# Reading a nanobody interface: the bacterial DUF5678 domain-containing protein

The target sequence: MTTRIVVDLPDNIYRRIETLARQSQRDVNDVVAEVVARSVRPFPVNTNRETMAREAAAFQRLHPSLVKEFAGRYVAILDGNLVDHDHDPVALLRRVRGNYPGRTVLRRKVEQVPEVILHFPSPRLSSRQ

The starting nanobody: QVQLVESGGGLVQAGGSLRLSCAASGFTISNSTVHWYRQAPGKEREWVAAIGPSGRNTHYADSVKGRFTISRDNAKNTVYLQMNSLKPEDTAVYYCNVPLQPNAYEVRSYWGQGTQVTVSA

Predicted structure:
């Protein structure tokens, strides 16, 4: 099953696609579809992991400031920014799902100490972080 | 200067209505979830409602669901709480709350001064 859409492309981008299509003896529409399919792969595991790693790094950067006002609360981090918080993690999850649909949002409790390791029980990775 | 100012409170009879406003200046609230809380004398602060950045997703405490409506006007940098069918137990100081993050290292919670709502029987 296929869906048809119409898009406007900048002329220079269209010429590049046209050249690729001619060189590979393909229709321009097939080249566009291939490029889009490569870019929106199902199960982008590495992309989700990279996004969550960036949000975790943002939490670490923000932690000295977070602990001053949000210790003991749960926070929601999106695109490196605090976007919501609550003392109740279930309430926070429900709101985050509704307010930021389809987005990768880190939710984390703000402890007095950043996650230095709340310890290393087996079988935990020895160098995580 | 960063400010968050609530207004619209007052004295109203049970069954009446009030509309609260929460206006931000010196920073933009359009990218975050904004909350209303209330605190009655001698009680802990209680969450009332929240609204997501688009204005389409709203959330309410069970005690106010169906009577209160939260909305936002991002062009005016303002959030509203329409309170209908007010009851004496709605008497409280009402506060809005929003996170502020001026840079990648600093974050804080902003609260207004509050606006008093008093509902007489």
């Amino acid at each position: 099953m296929t869906t048809r859409i119409v898009v406007d492309l900048p002329d220079n981008i269209y010429r590049r696609i046209e050249t690729l299509a001619r060189q590979s003896q393909r229709d321009v529409n097939d080249v566009v579809a291939e490029v889009v399919a490569r870019s929106v792969r199902p199960f982008p595991v590495n992309t989700n992991r990279e996004t969550m790693a960036r949000e975790a790094a943002a939490f670490q950067r923000l932690h000295p400031s977070l602990v001053k006002e949000f210790a003991g609360r749960y926070v929601a981090i999106l695109d490196g920014n605090l976007v919501d918080h609550d003392h109740d993690p279930v309430a926070l999850l429900r709101r985050v799902r509704g307010n930021y649909p389809g987005r990768t949002v880190l939710r984390r409790k703000v402890e007095q100490v950043p996650e230095v390791i709340l310890h290393f029980p087996s079988p935990r990775l020895s160098s995580r972080q | 200067q960063v400010q968050l100012v609530e207004s619209g409170g007052g004295l109203v009879q049970a069954g009446g209505s009030l509309r609260l406003s929460c206006a931000a200046s010196g920073f933009t609230i359009s990218n975050s979830t904004v909350h209303w809380y209330r605190q009655a004398p001698g009680k802990e602060r209680e969450w009332v409602a929240a609204i997501g950045p688009s204005g389409r997703n709203t959330h309410y405490a069970d005690s106010v669901k169906g009577r209160f409506t939260i909305s936002r006007d991002n062009a005016k940098n303002t959030v509203y709480l329409q309170m209908n069918s007010l009851k004496p137990e709605d008497t409280a100081v009402y506060y809005c709350n929003v996170p502020l993050q001026p840079n990648a290292y600093e974050v804080r919670s902003y609260w207004g001064q509050g606006t008093q709502v008093t509902v007489s029987a």

Residues are numbered sequentially along each chain, without an antibody numbering scheme. All structures and binding effects here are computed estimates that only experiments could confirm.

The site includes a helical stretch of the target from R61 to F70, a strand from N81 to H85, and a patch around R95, N99 and Y100. Initially, the binder's CDR3 lies against the helical stretch and the strand, CDR1 bridges the strand and the patch, and CDR2 meets the patch. Each mutant is made from the best design so far and compared with it.

## The CDR2 edge and the CDR3 loop

We begin with S54N in CDR2, where the binder's serine has no consistent contact with the target. For binding, the mutation is predicted to be detrimental, and it is set aside. The mutant cannot be placed reliably on the target, and no lost contact explains why.

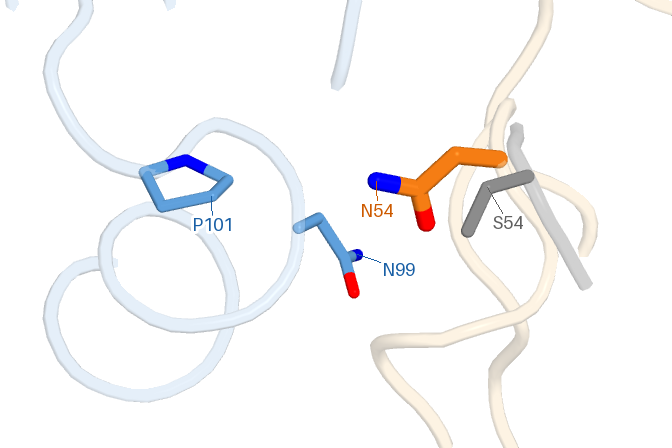
S54N on the earlier pose near target N99 and P101, with the old side chain gray, the new one orange and target residues blue. Here and below, any dashes link polar atoms that lie close in one sampled model; the text counts only contacts that most of the models share.

R108S shortens a CDR3 arginine that only grazes target E69 and F70. Predicted binding after R108S is far weaker, so the arginine stays. No dependable pose emerges. Such light contacts hardly account for the loss, though the arginine may support the loop or complement the negative charge of E69.

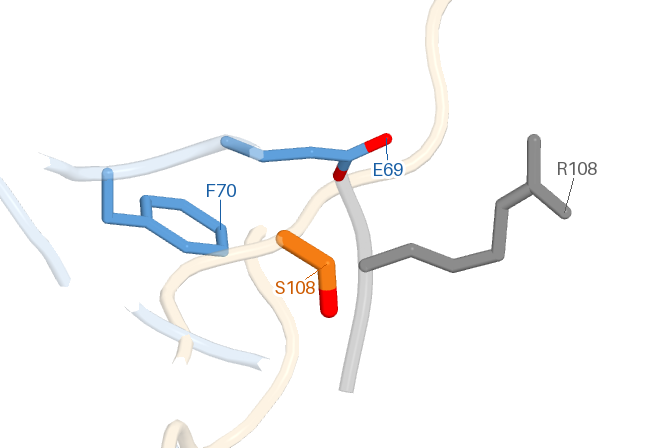
R108S on the earlier pose, near target E69 and F70.

Y105D replaces a binder tyrosine that rests against target R61. Binding-wise, the mutant is predicted to be impaired, and it is dropped. Its placement is uncertain. An aspartate could in principle pair with arginine, but the broad ring may be the better partner for that long side chain.

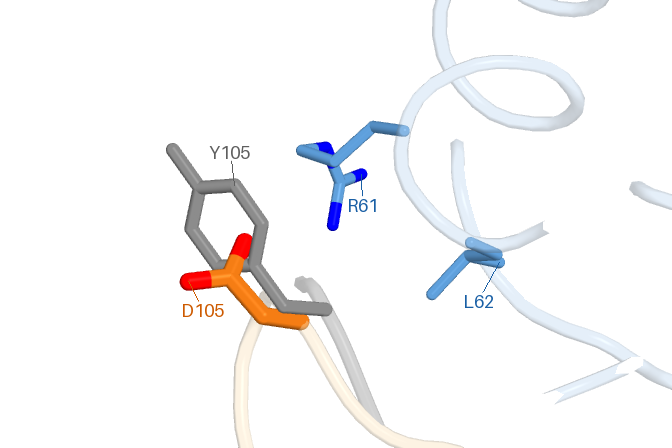
Y105D beside target R61 and L62.

## CDR3 around target F70

S109R changes a binder serine that makes a backbone hydrogen bond with target E69 and packs against F70. In the model, it renders the binder stickier toward the target, and this mutant becomes the best design so far. The arginine keeps a backbone hydrogen bond with E69 and lies against E69, F70 and R73. The added packing probably outweighs the repulsion expected from target R73's nearby positive charge.

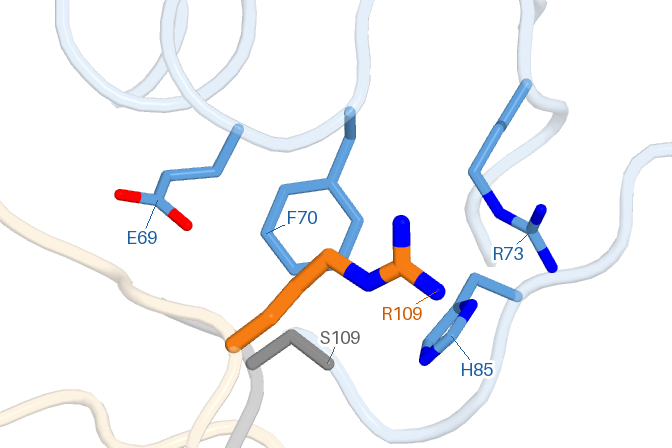
S109R among target E69, F70, R73 and H85.

V107N alters a binder valine nestled among target L62, S65, L66, F70 and L82, with a backbone hydrogen bond to S65. Checked in silico, it looks like a major downgrade, and valine is retained. The mutant finds no convincing pose. A polar amide would likely give up water here without finding enough hydrogen-bond partners among the hydrophobic side chains.

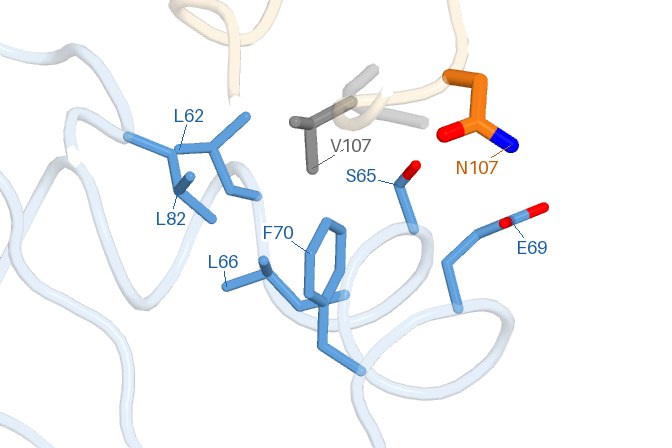
V107N on the earlier pose, among target L62, S65, L66, E69, F70 and L82.

Next comes P99L, at a binder proline that sits against target L82. On this prediction, the mutation would make binding stronger, and it joins S109R in the best design so far. Leucine reaches target F70, L82, V83 and H85, plausibly filling hydrophobic space that proline leaves open. Its neighbors adjust: binder R109 gains packing with H85, while binder N97 loses its hydrogen bond to H85 and binder V107 eases away from S65 and F70.

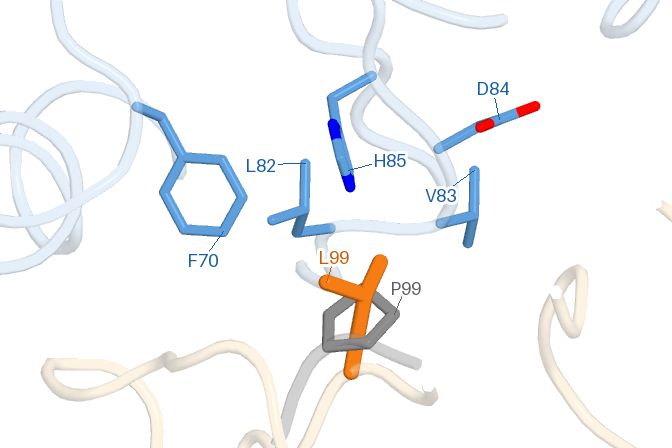
P99L beside target F70, L82, V83, D84 and H85.

## CDR1 and the rim of CDR3

In CDR1, T33I replaces a threonine that packs against target D84 and hydrogen-bonds to target N99. For binding, the mutation is predicted to be strongly detrimental, and it is not kept. Isoleucine still touches D84 but cannot make the hydrogen bond. Framework W47 gains contact with target R95, but binder P53 loses target Y100 and binder L99 loses target V83. The side chain seems to surrender a polar contact without reaching any new surface.

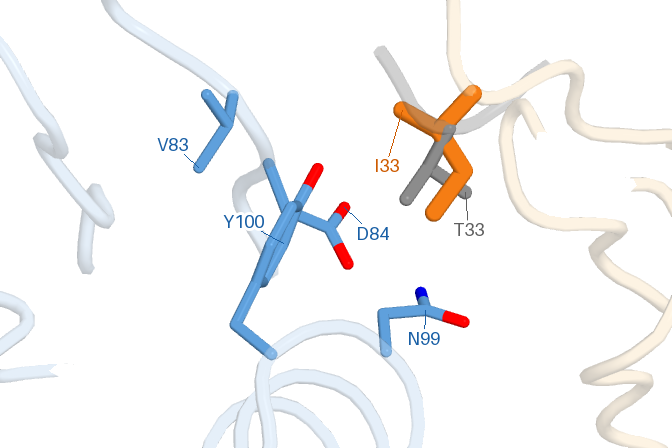
T33I near target V83, D84, N99 and Y100.

A104R enlarges a CDR3 alanine that just brushes target R61 and L62. Binding after A104R is expected to be much weaker, so alanine remains. No reliable complex is obtained. Crowding or charge repulsion from target R61 could be responsible.

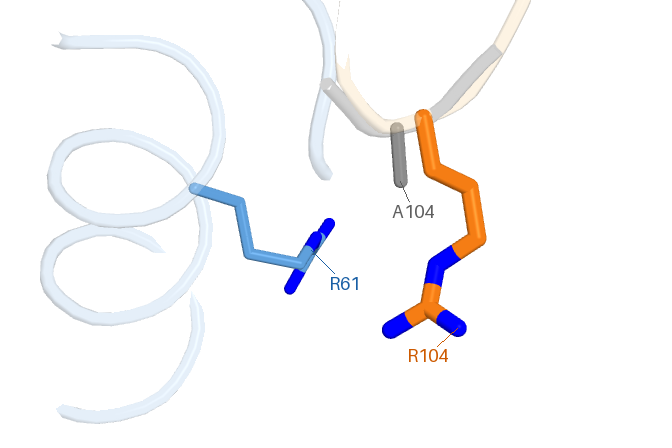
A104R next to target R61.

Y105D is now tested in the design carrying S109R and P99L, where the binder's tyrosine still leans on target R61. Binding-wise, this mutant is predicted to be impaired, and it is discarded. The aspartate only skims target R61, L62 and S65, with no salt bridge. This supports the inference that the ring's packing is worth more here than an opposite charge.

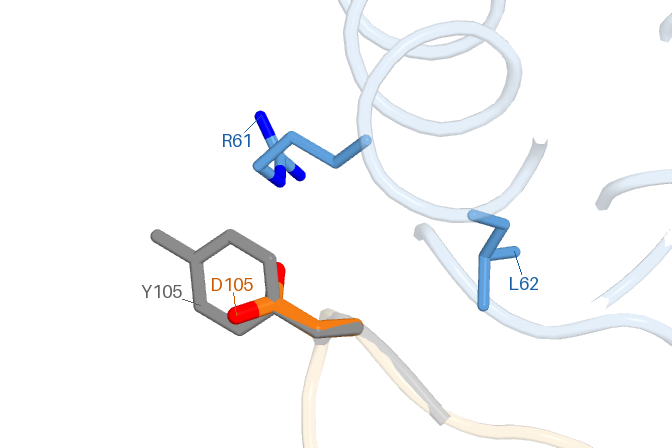
Y105D in the updated design, beside target R61 and L62.

## The binder face opposite target N99 and Y100

G52A adds a methyl group to a CDR2 glycine that is scarcely in contact with target N99. In the model, it leaves the binder far less sticky toward the target, and glycine stays. Alanine does pack against N99, and binder T33 gains a hydrogen bond to the backbone of target V83. However, T33 loses its contacts with target D84 and N99, and binder N57 stops packing against target G98. Even a methyl group may be enough to wedge these closely fitted surfaces apart.

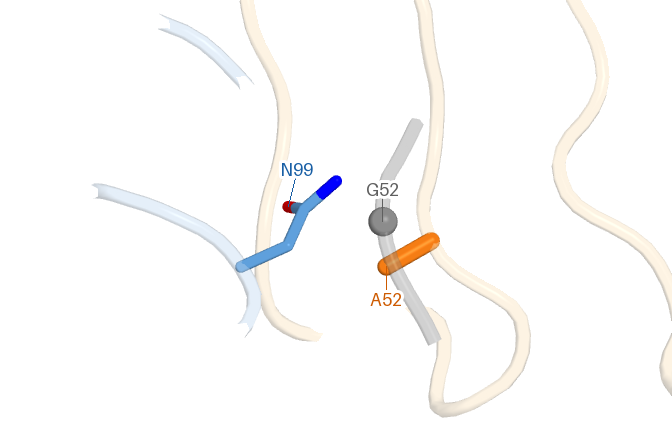
G52A beside target N99.

T33W returns to the binder threonine that touches target D84 and hydrogen-bonds to target N99. Checked in silico, it looks like an upgrade, and it is carried into the best design so far. Tryptophan trades those contacts for packing against target V83 and Y100. Binder H35 shifts its hydrogen bond from D84 to the backbone of V83 while packing against D84, and binder W47 meets target R95. Binder P53 loses Y100, and binder N57 loses its hydrogen bond to the backbone of target G98. The large ring apparently spans enough surface to repay these losses, which isoleucine could not do.

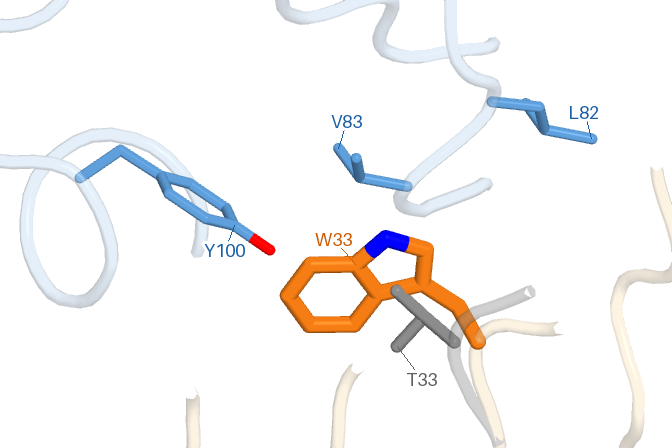
T33W near target L82, V83 and Y100, with the old binder laid onto the new pose.

W33L puts leucine in place of the binder tryptophan lying against target V83 and Y100. On this prediction, binding would be far weaker, so tryptophan is kept. Leucine packs only against target D84. Binder N57 regains contacts around target G98 and N99, but binder H35 loses its hold on V83 and D84, and binder H59 loses its hydrogen bond to the N99 backbone. Together with isoleucine, this suggests that hydrophobicity alone is insufficient and that the ring's reach and shape matter.

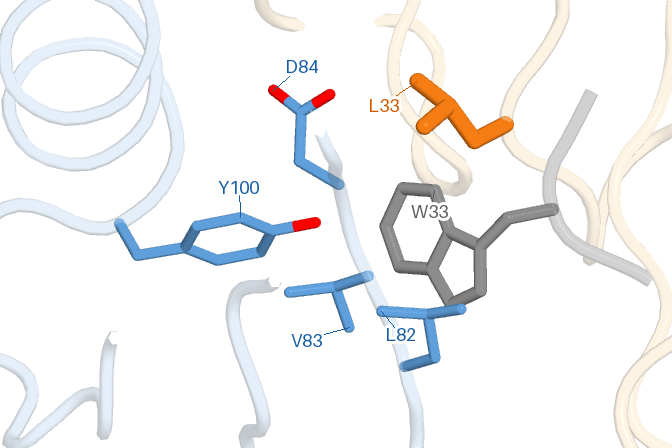
W33L near target L82, V83, D84 and Y100.

H59L changes a CDR2 histidine that hydrogen-bonds to the backbone of target N99 and packs against N99 and Y100. For binding, it is predicted to be highly detrimental, and histidine is retained. Leucine touches the same residues but lacks the hydrogen bond, so that polar contact is the likeliest source of the difference.

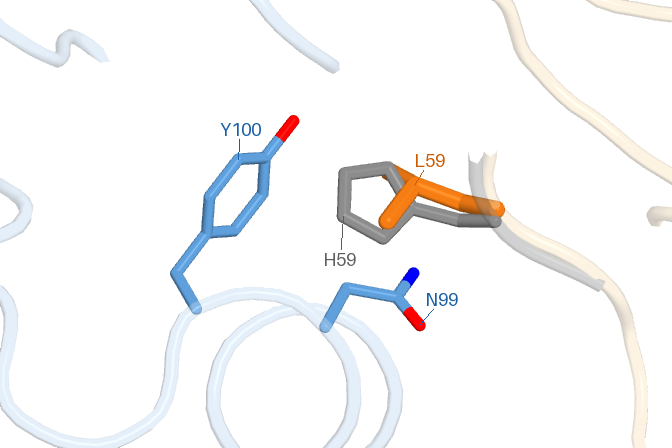
H59L against target N99 and Y100.

## CDR3 between the helix and the strand

V107R revisits the binder valine, which now packs against target S65, L66, F70 and L82 and keeps its backbone hydrogen bond with S65. Predicted binding after V107R is far weaker, and the mutation is rejected. The mutant has no well-defined pose. As with asparagine, a polar group probably suits this hydrophobic pocket poorly, and arginine adds bulk and charge as well.

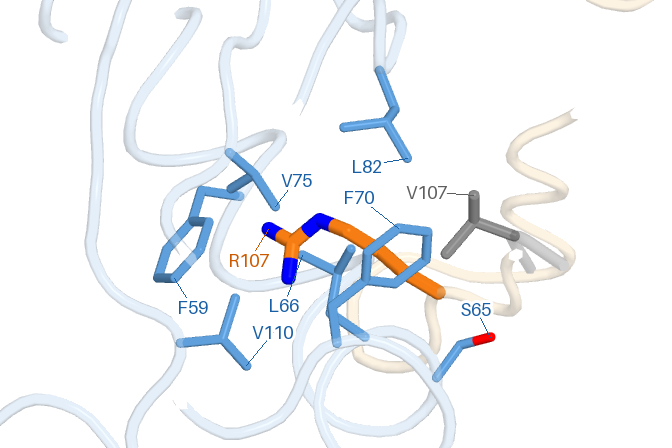
V107R on the earlier pose, with target residues including S65, L66, F70 and L82.

N103Y introduces a ring at a binder asparagine that makes only glancing contact with target L62. Binding-wise, the mutant is predicted to be severely impaired, so asparagine stays. No trustworthy pose results, and the original contact does not explain the loss. An effect on the loop's shape is one possibility.

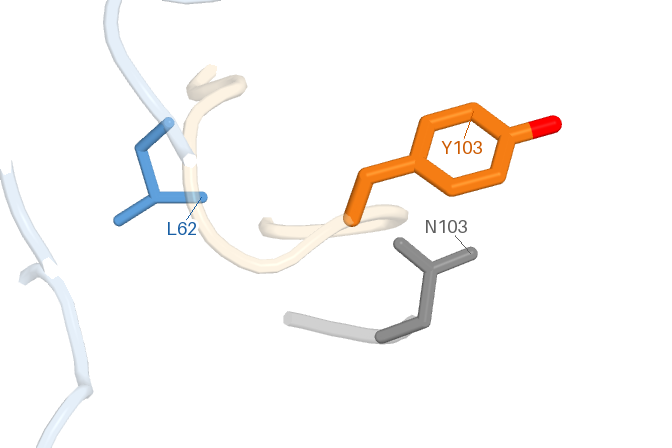
N103Y on the earlier pose, near target L62.

L99F enlarges the binder leucine seated against target F70, L82 and H85. In the model, it makes the binder much less sticky toward the target, and leucine remains. The pose shifts, with phenylalanine meeting target E69 and F70 instead. Binder R109 gains a salt bridge to E69 and binder W33 a hydrogen bond to the backbone of target V83, but binder H35 loses V83 and D84, and binder W47 loses target R95. Leucine seems to fit a space that proline underfills and phenylalanine overfills.

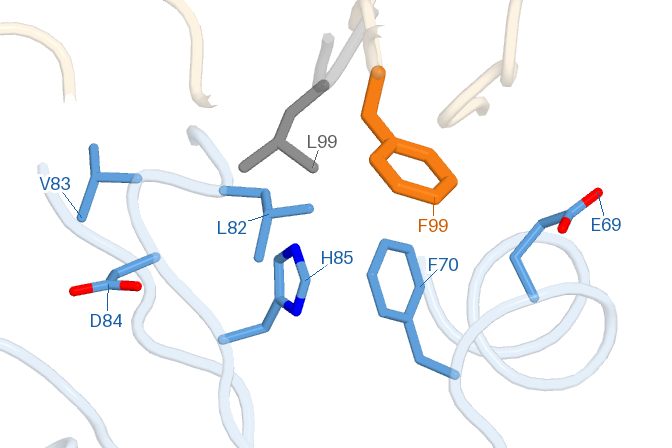
L99F among target E69, F70, L82, V83, D84 and H85.

## The whole interface

The best design overall carries T33W, P99L and S109R. It is predicted to bind far better than the starting nanobody, and its interface is modelled with confidence.

Its sequence: QVQLVESGGGLVQAGGSLRLSCAASGFTISNSWVHWYRQAPGKEREWVAAIGPSGRNTHYADSVKGRFTISRDNAKNTVYLQMNSLKPEDTAVYYCNVLLQPNAYEVRRYWGQGTQVTVSA

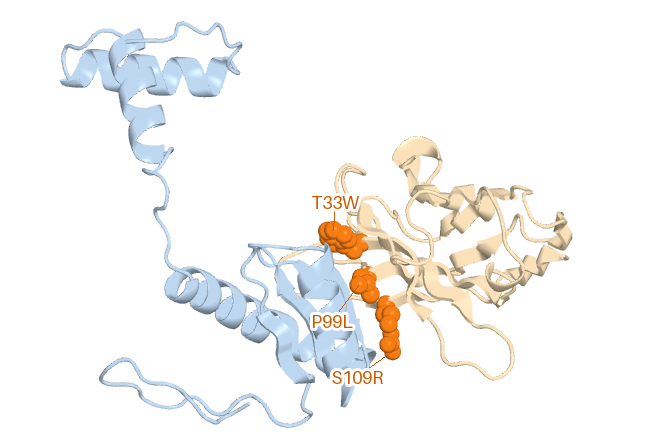
The final complex, with the target pale blue, the binder pale orange and the side chains that differ from the start as orange spheres.

What does this target want from a binder? The predictions favor modestly sized hydrophobic side chains around target L66, F70 and L82: valine at binder position 107 and leucine at 99. They favor broad aromatic rings on either side, with binder W33 against target V83 and Y100, and binder Y105 against target R61. The long arginine at binder position 109 is preferred to serine along target E69 and F70.

Polar contacts complete the modelled interface. Binder H59 hydrogen-bonds to the backbone of target N99, and replacing it is costly. Binder H35 and Q101 hydrogen-bond to the target backbone at V83 and at G80 and L82 respectively, and binder N97 to target H85, though none of these positions is tested by mutation.

In the binder, the predictions argue against polar or charged residues at 107, phenylalanine at 99, leucine or isoleucine at 33, and aspartate at 105. They also favor leaving G52, S54, N103, A104 and R108 as they are: a residue with little or no direct contact is not necessarily free to change.